# Antibody side chains at the surface of a GIY-YIG nuclease family protein

A histidine on a β-strand, able both to pack through its ring and to form hydrogen bonds, is the most distinctive residue of the site considered here. It belongs to the target, a bacterial GIY-YIG nuclease family protein, and the binder is an antibody Fv. All structures in this account are computer models, and the binding outcomes drawn from them are predictions rather than measurements.

Target sequence: MRRHRYFVYILSNKYDTTLYIGFTNDLRRRLTEHREKLSEFSSKYRLTKLVYFEEHQYVLNARQRERTLKHWNREWKDKLVSDVNPDWRDLSDQIPLD

Starting Fv: VH: QVQLQESGPGLVKPSETLSLTCTVSGFSPEIDFQHWVRQAPGKGLEWLGVIIQEDAFSYNTPFTSRLTISVDTSKNQFSLKLSSVTAADTAVYYCARRAKGEGMHWGQGTLVTVSS VL: EIVLTQSPDFQSVTPKEKVTITCRASQSVSSYTHWYQQKPDQSPKLLIKHTKKLQSGIPSRFSGSGSGTDFTLTINSLEAEDAATYYCQQQLYWRLTFGQGTKLEIK

Co-folded model of the target and the binder:
């Protein structure tokens, strides 16, 4: 059985001052890649906290969502995260296993 | 104030598809997340899934192969389809909305019985 | 999956007594636990959000406390109208879970 899962996600640094918006078909692997790159060079774990994600069925819709979110003002991004993750916790333990 | 009303057939035969609609009335300027929850007679509450936006969703793990939740924005309606039902799917089905990290606001619920 | 376990499952109580219902989560849910009251043939009604924030219109005899994995709903002076089933719910992210429920009856 084949599953096509697409994720639009937001990473933050420890202090929630910098946000990164991304798109992937494998969120667990993508997070590992972000962590590995940061631990090689700079302030470790700078953009490694997963503060938001949403799953899409169709790749084109996920791409459009990512583009839309990238164009949002910071206040709108903050509201989206805060509405579902008010403590801005790391959501790695919430990623679906399937 | 937003109001939620579930509707659909009260009786479904085993192996068929249960289909329900939630109609949302009223107005809210806030971002809302729409959920489905069910409750078997005499049992507890069981979360089924959420639609985050048009095609963004999350389903409770036991239902991922049988459950489809969708929205019709032109009619302001959410739909629930649960395929291959058995007697274990007999329950009161609720639609509910979550706004701003608040708890949920529930519809009145509709009983669906799965029986031969 | 985050499992919520309530205690007790059932309690028969005398009016005016204090009632305590506990909810234990299988992992930390921070402060994102809500409490609902459900009377027979009715939808659940939100009593307390975010562990301790009492909803408008809910009598002050209801209170909530806790953090992390252990949460408590307290009814300080039980009234006959409080006979109902009570549920805790975690709302840490998209995927929600409920406790199995605690049924209170009045003696």
């Amino acid at each position: 059985m084949r599953r096509h899962r697409y994720f639009v996600y937001i990473l933050s640094n420890k202090y929630d001052t910098t946000l990164y918006i991304g798109f992937t078909n494998d969120l667990r692997r993508r997070l590992t890649e972000h962590r590995e790159k940061l631990s090689e060079f700079s302030s470790k774990y700078r953009l490694t906290k997963l503060v938001y994600f949403e799953e899409h069925q169709y790749v084109l819709n996920a791409r459009q969502r990512e583009r839309t979110l990238k164009h949002w003002n910071r206040e709108w991004k903050d509201k989206l995260v805060s509405d579902v993750n008010p403590d801005w916790r790391d959501l790695s333990d919430q990623i679906p296993l399937d | 104030q937003v109001q939620l009303q579930e509707s659909g057939p009260g009786l479904v035969k085993p192996s068929e598809t249960l289909s329900l609609t939630c109609t949302v009335s009223g107005f809210s300027p806030e971002i809302d997340f729409q959920h489905w929850v069910r409750q078997a007679p005499g049992k507890g509450l069981e979360w089924l899934g959420v639609i985050i936006q048009e095609d963004a969703f999350s389903y409770n793990t036991p239902f991922t192969s049988r459950l489809t939740i969708s929205v019709d924005t032109s009619k302001n309606q959410f739909s629930l389809k649960l395929s291959s039902v058995t007697a274990a799917d007999t329950a009161v089905y609720y639609c509910a909305r979550r706004a701003k990290g608040e708890g949920m606001h529930w519809g009145q619920g509709t009983l669906v019985t799965v029986s031969s | 999956e985050i499992v919520l376990t309530q205690s007790p499952d059932f309690q028969s109580v005398t009016p005016k007594e204090k009632v305590t219902i506990t909810c234990r989560a299988s992992q930390s849910v921070s402060s994102y636990t809500h409490w609902y009251q459900q009377k027979p043939d009715q939808s659940p009604k939100l009593l307390i959000k975010h562990t301790k924030k009492l909803q408008s219109g809910i009598p002050s005899r209801f209170s909530g406390s806790g953090s992390g994995t252990d949460f408590t709903l307290t009814i300080n002076s039980l009234e006959a109208e409080d006979a109902a089933t009570y549920y805790c719910q975690q709302q840490l992210y998209w995927r929600l879970t409920f406790g199995q429920g605690t049924k209170l009856e009045i003696k």

Numbering runs sequentially along each chain and follows no antibody scheme. Binder residues carry the prefix VH or VL, and residues without one belong to the target. At the start, CDR-H2 gathers around the histidine, H56, while CDR-L3 lies against Y52, F53, V84 and their neighbours. Each step is compared with the parent, meaning the best design up to that point.

## Step 1: VH A56I + VH F57H

The VH A56I + VH F57H variant may well bind the target far less tightly than the parent. In the parent's CDR-H2, VH A56 rests against H56, and VH F57 grazes E55 and Q57. The variant cannot be placed on the target with confidence. A branched isoleucine may be too large for the alanine's space, although the two substitutions cannot be separated.

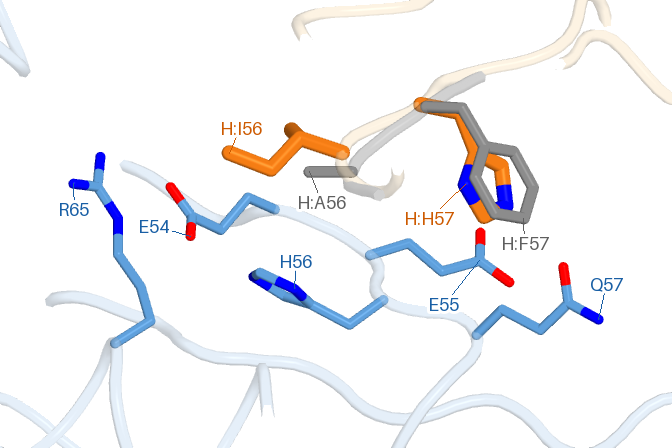
VH A56I + VH F57H near target E54, E55, H56, Q57 and R65, with old side chains in gray, new ones in orange and target residues in blue. Each close-up shows one of several predicted models, with close polar atoms joined by dashes; the text follows the consensus of the predictions, so the two can differ.

## Step 2: VL S30N + VL W94Y

Judged against the parent, VL S30N + VL W94Y confers diminished predicted binding. VL S30 in CDR-L1 only skims D87 and R89, whereas VL W94 in CDR-L3 lies against Y52 and V84 and hydrogen bonds to the F53 backbone. No reliable pose emerges for the variant. The tryptophan is the likelier loss, since tyrosine has a smaller ring and places its hydrogen-bond donor differently.

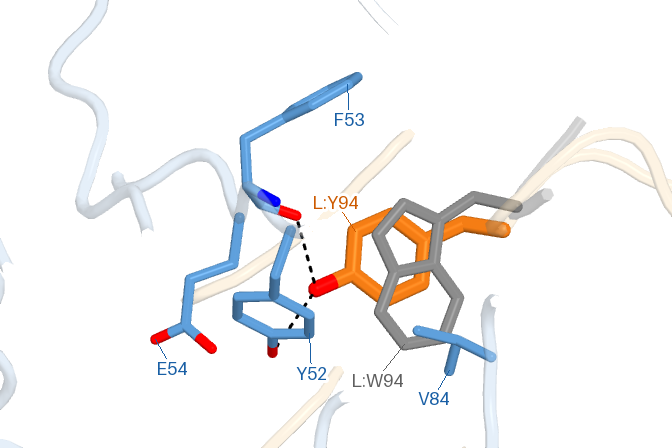
VL W94Y beside target Y52, F53, E54 and V84.

## Step 3: VH F57D + VL Y93N

The computed effect of VH F57D + VL Y93N on binding is strongly detrimental. VH F57 is peripheral, but VL Y93 in CDR-L3 contacts F53, V84, L91 and Q94 and hydrogen bonds to the F53 backbone. The variant's binding mode is uncertain. Asparagine probably cannot cover this largely hydrophobic patch, and an aspartate near the acidic E55 could add repulsion.

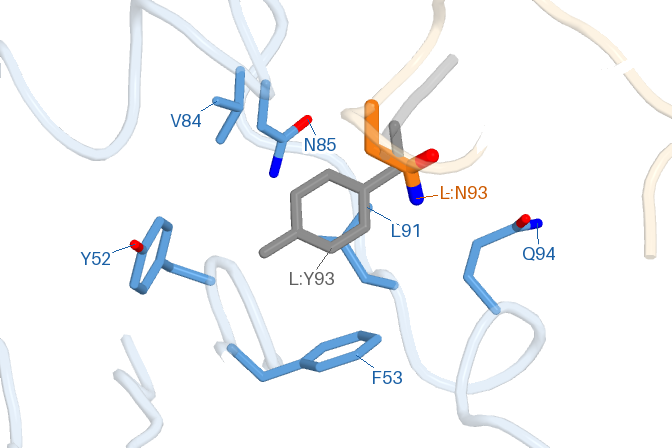
VL Y93N among target Y52, F53, V84, N85, L91 and Q94.

## Step 4: VL Y32E

With VL Y32E, binding is expected to stay about level with the parent. The CDR-L1 tyrosine leans on P86, while the glutamate finds no lasting partner, and VL Y93 also loses its packing against Q94. These contacts appear to contribute little. The starting design remains the parent.

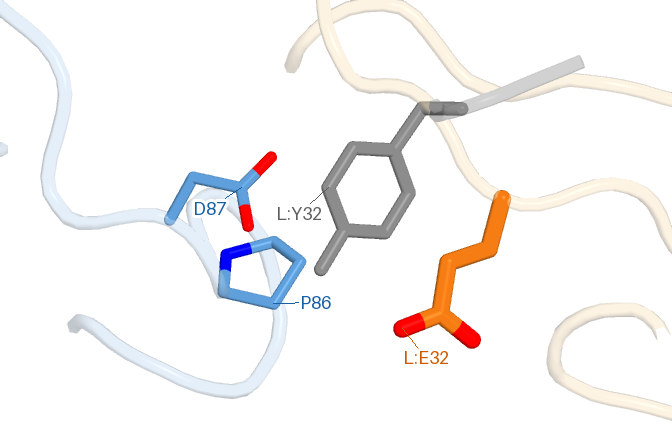
VL Y32E next to target P86 and D87.

## Step 5: VH D55L + VH F57Y

Once VH D55L + VH F57Y is made, the predicted interaction is severely undermined. VH D55 in CDR-H2 hydrogen bonds to H56 and N61 and sits against both, as well as Y58. Leucine cannot form those side-chain bonds and needs more room, while tyrosine adds only a hydroxyl to the lightly engaged VH F57. The leucine is thus the more plausible cause, but there is no dependable model of the variant complex to confirm it.

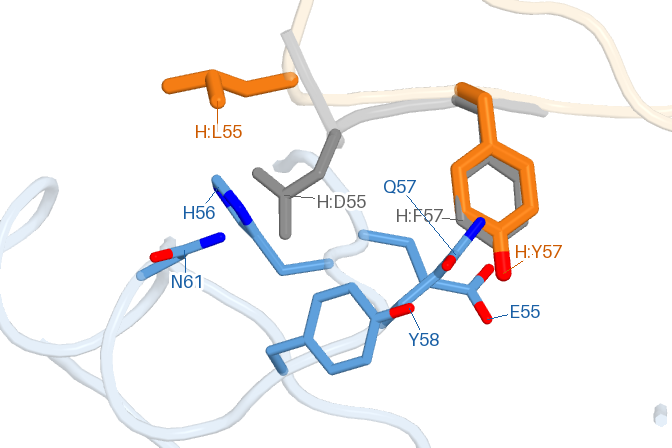
VH D55L + VH F57Y laid onto the parent's pose, with target E55, H56, Q57, Y58 and N61.

## Step 6: VH D55G + VL L92D

With the parent as the baseline, VH D55G + VL L92D raises predicted affinity. Glycine gives up the aspartate's contacts with H56, Y58 and N61, and its backbone instead hydrogen bonds to that of Q57. In CDR-L3, the packing of VL L92 against R89 and Q94 gives way to a salt bridge between VL D92 and R89. Either a more flexible CDR-H2 or the new charge pair could account for the gain. Both substitutions are carried forward.

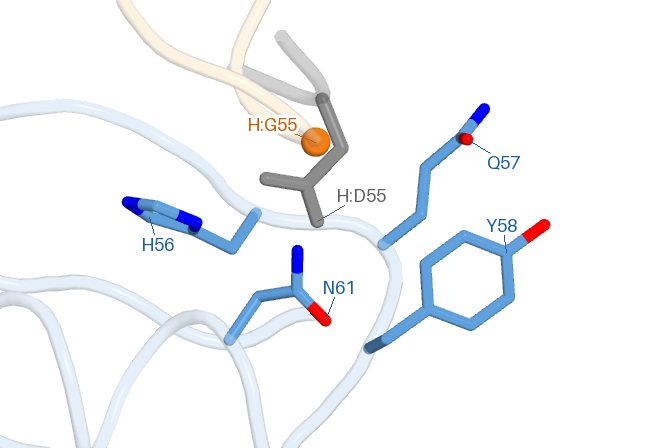
VH D55G beside target H56, Q57, Y58 and N61.

## Step 7: VH R98M + VL W94S

The VH R98M + VL W94S variant is predicted to bind much less tightly than the new parent. Methionine cannot reproduce the salt bridge from VH R98 in CDR-H3 to D83, and serine offers little of the surface that VL W94 lays against Y52 and V84. Modelling yields no convincing complex, and either loss, or both, could be responsible.

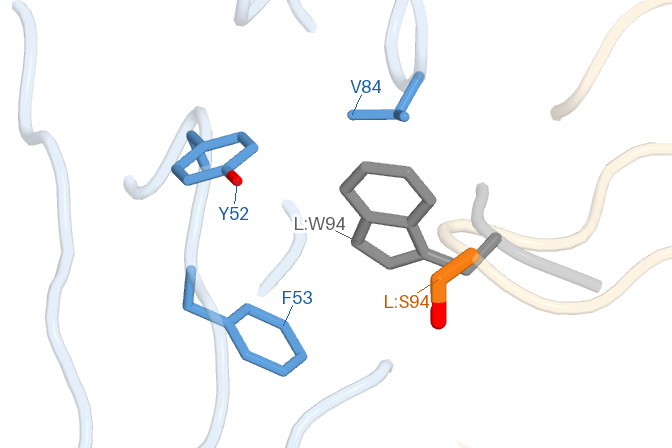
VL W94S with target Y52, F53 and V84.

## Step 8: VH R98G

Compared with the parent, VH R98G confers greatly diminished binding in the prediction. This single substitution removes the side chain that pairs with D83 and leaves the Fv without a well-defined placement. The position evidently matters, although glycine removes charge and bulk together and may also loosen CDR-H3.

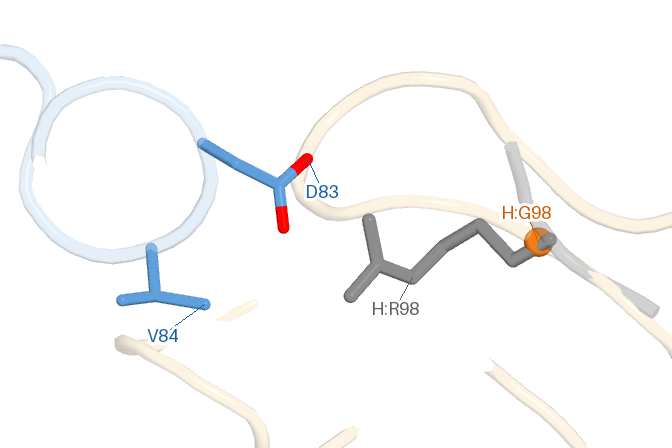
VH R98G superimposed on the parent's pose, near target D83 and V84.

## Step 9: VH F57T + VH R98L

The modelled effect of VH F57T + VH R98L on binding is roughly neutral. VH T57 keeps a faint contact with E55, and VH L98 merely brushes D83 where the salt bridge had been. The VH G101 backbone bond to D83 is also lost, as are the contacts of VH Q53 with R65.

In exchange, VH F33 settles against V84 and VH E54 forms a salt bridge with R65. These gains may offset the losses, suggesting that the arginine can be replaced in some settings. The parent is retained.

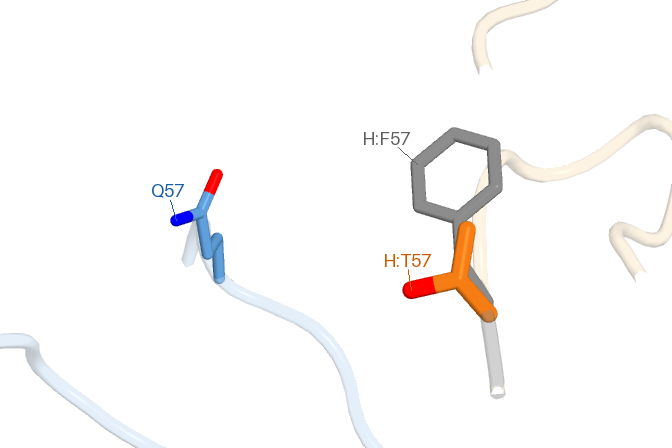
VH F57T next to target Q57.

## Step 10: VH P29N + VL Q91D

For VH P29N + VL Q91D, binding is expected to fall sharply relative to the parent. VH P29 in CDR-H1 has no persistent target contact, and VL Q91 in CDR-L3 just reaches D83 and V84. The variant has no trustworthy pose, and such sparse contacts do not explain the result. Repulsion from D83 and a change in loop shape without the proline are both possible.

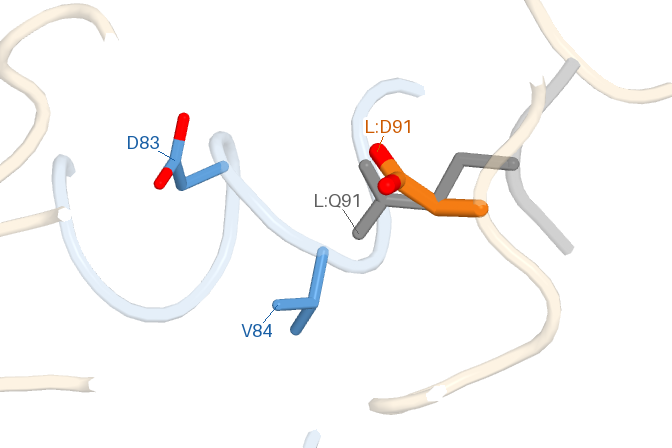
VL Q91D near target D83 and V84.

## Step 11: VL S30R

Once VL S30R is made, the predicted interaction is preserved much as in the parent. The serine lightly touches P86 and D87, whereas the arginine lies against D87 and adds a backbone hydrogen bond with it. Contacts at this edge may repay little more than the cost of ordering a long side chain. The substitution is not kept.

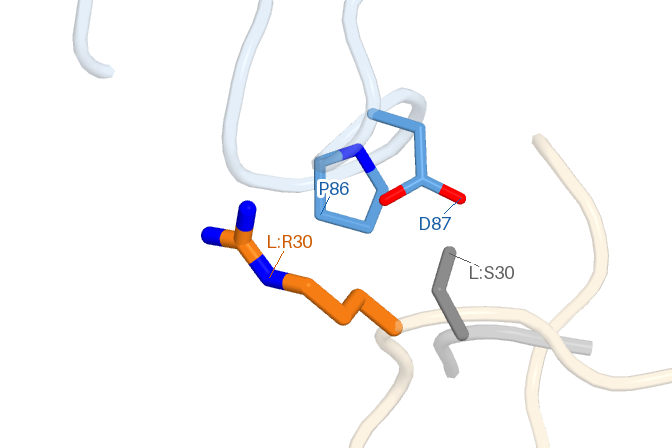
VL S30R beside target P86 and D87.

## Step 12: VH F33L + VL S30T

Relative to the parent, VH F33L + VL S30T lowers computed affinity. VH F33 in CDR-H1 grazes L80 and D83, VL S30 grazes P86 and D87, and neither replacement holds a steady contact. The salt bridge from VH R98 to D83 disappears, although VL Y93 gains packing against N85 and VL W94 gains a hydrogen bond to the F53 backbone. The phenylalanine may help to position the arginine, but the paired change cannot establish this.

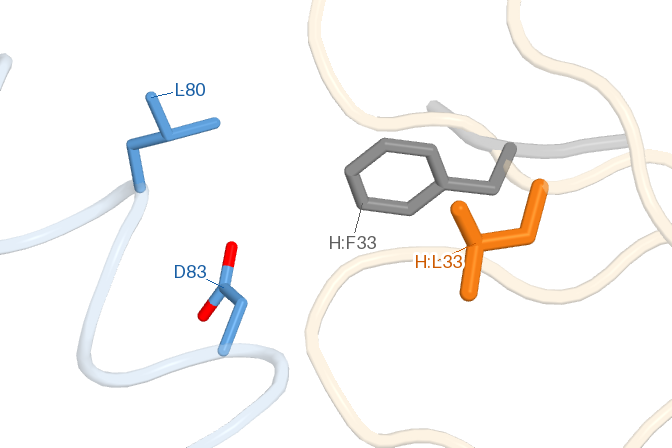
VH F33L with target L80 and D83.

## Step 13: VH R98F

Taken alone, VH R98F is predicted to make the Fv bind less tightly than the parent. The salt bridge to D83 becomes a glancing contact, and new packing of VH F33 against V84 apparently fails to compensate. The penalty is smaller than with glycine, which suggests that bulk does part of the arginine's work. That reading also fits the tolerance of leucine alongside VH F57T.

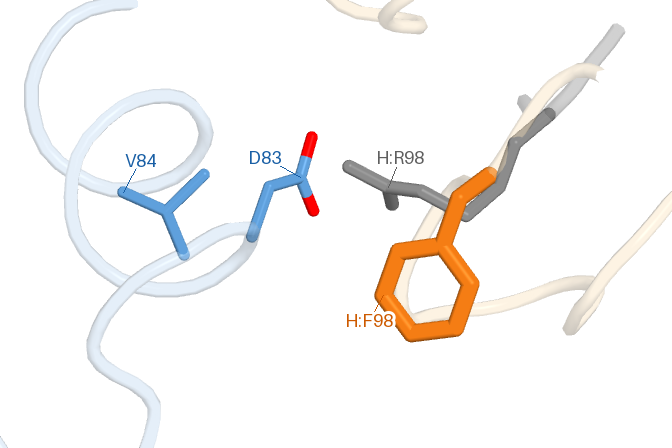
VH R98F near target D83 and V84.

## Step 14: VH F57K

Judged against the parent, VH F57K confers improved predicted binding. Lysine touches E55 and Q57 as faintly as phenylalanine does, so its direct contacts do not explain the gain. Elsewhere, VH E54 replaces VH Q53 as the partner of R65, forming a salt bridge, and VH F33 meets V84.

The same rearrangement accompanies VH F57T in step 9. Replacing the ring with a polar side chain may therefore let CDR-H2 settle differently, and a positive charge could also suit the nearby E55. VH F57K is carried forward.

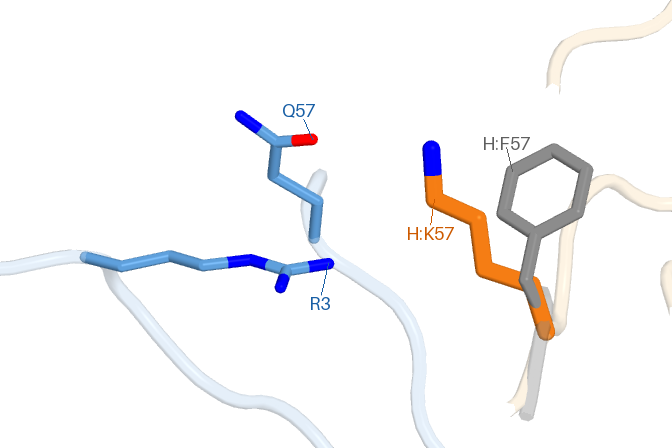
VH F57K with target R3 and Q57.

## Step 15: VH G55D

With VH G55D, binding is expected to decrease greatly relative to the parent. The glycine now makes only slight contact with H56. The restored aspartate hydrogen bonds to H56, N61 and the backbones of Q57 and Y58, and fits against H56, Y58 and N61. However, VH E54 loses its salt bridge to R65, and VH A56 no longer rests on target E54.

A residue can thus gain contacts while the design as a whole suffers. Glycine may permit a loop conformation that serves its neighbours better, and burying a carboxylate carries a desolvation cost. A preference for glycine is also compatible with the leucine result in step 5.

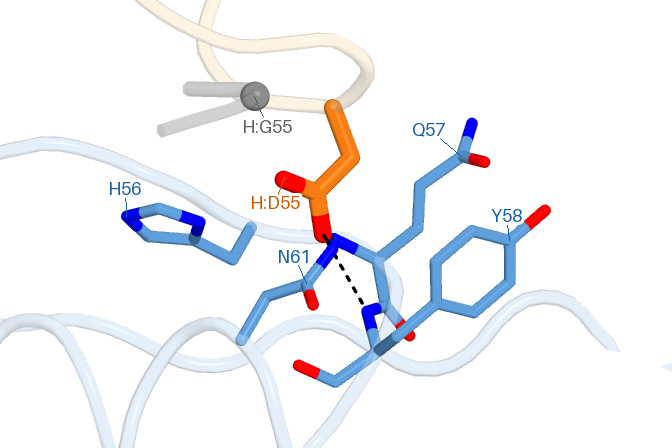
VH G55D among target H56, Q57, Y58 and N61.

## Step 16: VH I52K

The predicted effect of VH I52K on binding is highly unfavorable. VH I52 in CDR-H2 lies just within reach of target E54 and R65, and the lysine variant cannot be positioned reliably. Although lysine might seem a natural partner for target E54, it could be repelled by R65 or disturb packing that supports the loop.

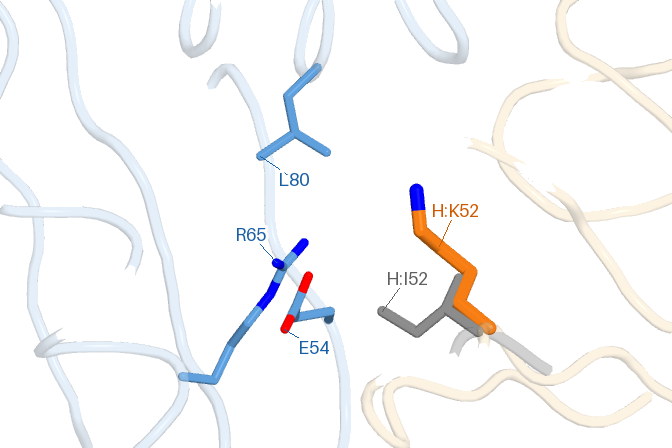
VH I52K near target E54, R65 and L80.

## Step 17: VH K57Q + VL Y32N

Once VH K57Q + VL Y32N is made, the modelled interaction is strengthened. Where the lysine only skims E55 and Q57, VH Q57 forms a main-chain hydrogen bond with the backbone of E55. VL N32 gives up the tyrosine's contact with P86 and makes no stable new one.

Because losing that contact is neutral in step 4, the glutamine is the likelier contributor, though it is not tested alone. Its side chain would presumably act indirectly, by letting the two backbones align. Both substitutions are carried forward.

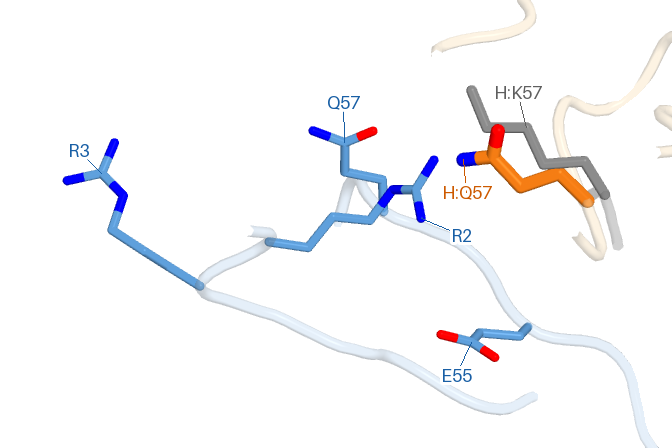
VH K57Q with target R2, R3, E55 and Q57.

## Step 18: VL R95Q

With the parent as the baseline, VL R95Q markedly lowers predicted affinity. VL R95 in CDR-L3 has only a marginal contact with Q94, and the variant adopts no credible pose. That contact does not explain so large a loss, and the arginine may instead support the conformation of CDR-L3. The parent is retained.

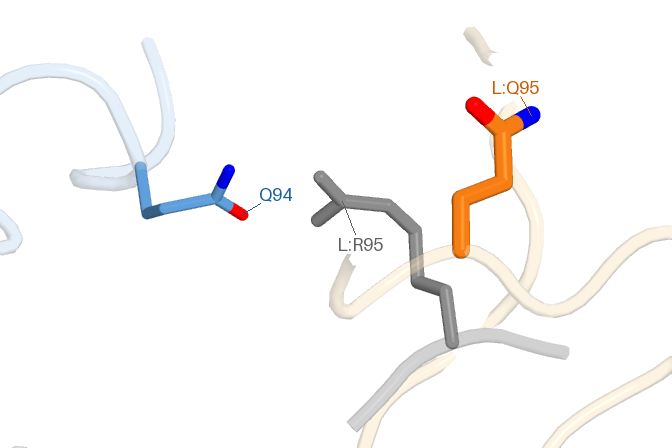
VL R95Q laid onto the parent's pose, beside target Q94.

## The resulting Fv

The best design overall is the variant from step 17, which differs from the start by VH D55G + VH F57Q + VL Y32N + VL L92D. It is predicted to bind far better than the starting Fv, and its interface is modelled with confidence.

Final Fv: VH: QVQLQESGPGLVKPSETLSLTCTVSGFSPEIDFQHWVRQAPGKGLEWLGVIIQEGAQSYNTPFTSRLTISVDTSKNQFSLKLSSVTAADTAVYYCARRAKGEGMHWGQGTLVTVSS VL: EIVLTQSPDFQSVTPKEKVTITCRASQSVSSNTHWYQQKPDQSPKLLIKHTKKLQSGIPSRFSGSGSGTDFTLTINSLEAEDAATYYCQQQDYWRLTFGQGTKLEIK

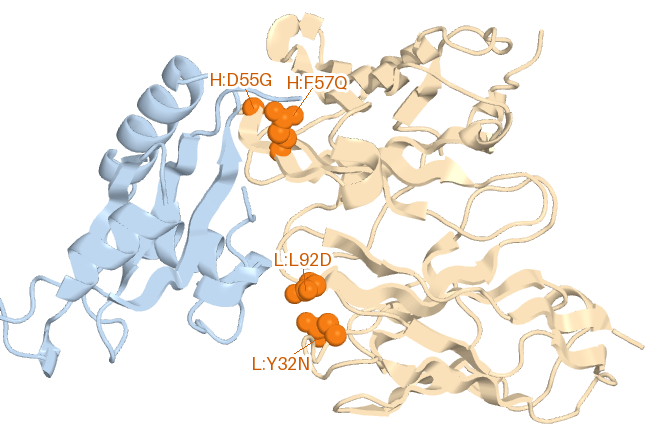
The whole final complex, with the target in pale blue, the binder in pale orange and the side chains that differ from the start as orange spheres.

## What the target asks of a binder

The predictions favor large aromatic residues over the target's hydrophobic patch. VL Y93 covers Y52, F53, V84 and L91 and hydrogen bonds to the F53 backbone, while VL W94 and VH F33 also close around V84. Around this patch they favor complementary charges: VH R98 with D83, VH E54 with R65, and VL D92 with R89, although the last two pairs are never tested in isolation. VH K100 and VH G101 add contacts with D83, and VH Y59 and the framework residue VH L67 engage R2.

Along the strand from target E54 to H56, the models prefer a compact CDR-H2, with glycine at VH 55, alanine retained at VH 56, and a polar, non-aromatic residue such as glutamine or lysine at VH 57. VL 30 and VL 32 appear more permissive.

The predictions argue against shrinking the aromatic residues around V84, removing the charge at VH 98 without compensation, or placing aspartate at VH 55 for its many local contacts. They also favor keeping VH I52 and VL R95, which hardly touch the target yet are costly to replace with lysine and glutamine, respectively.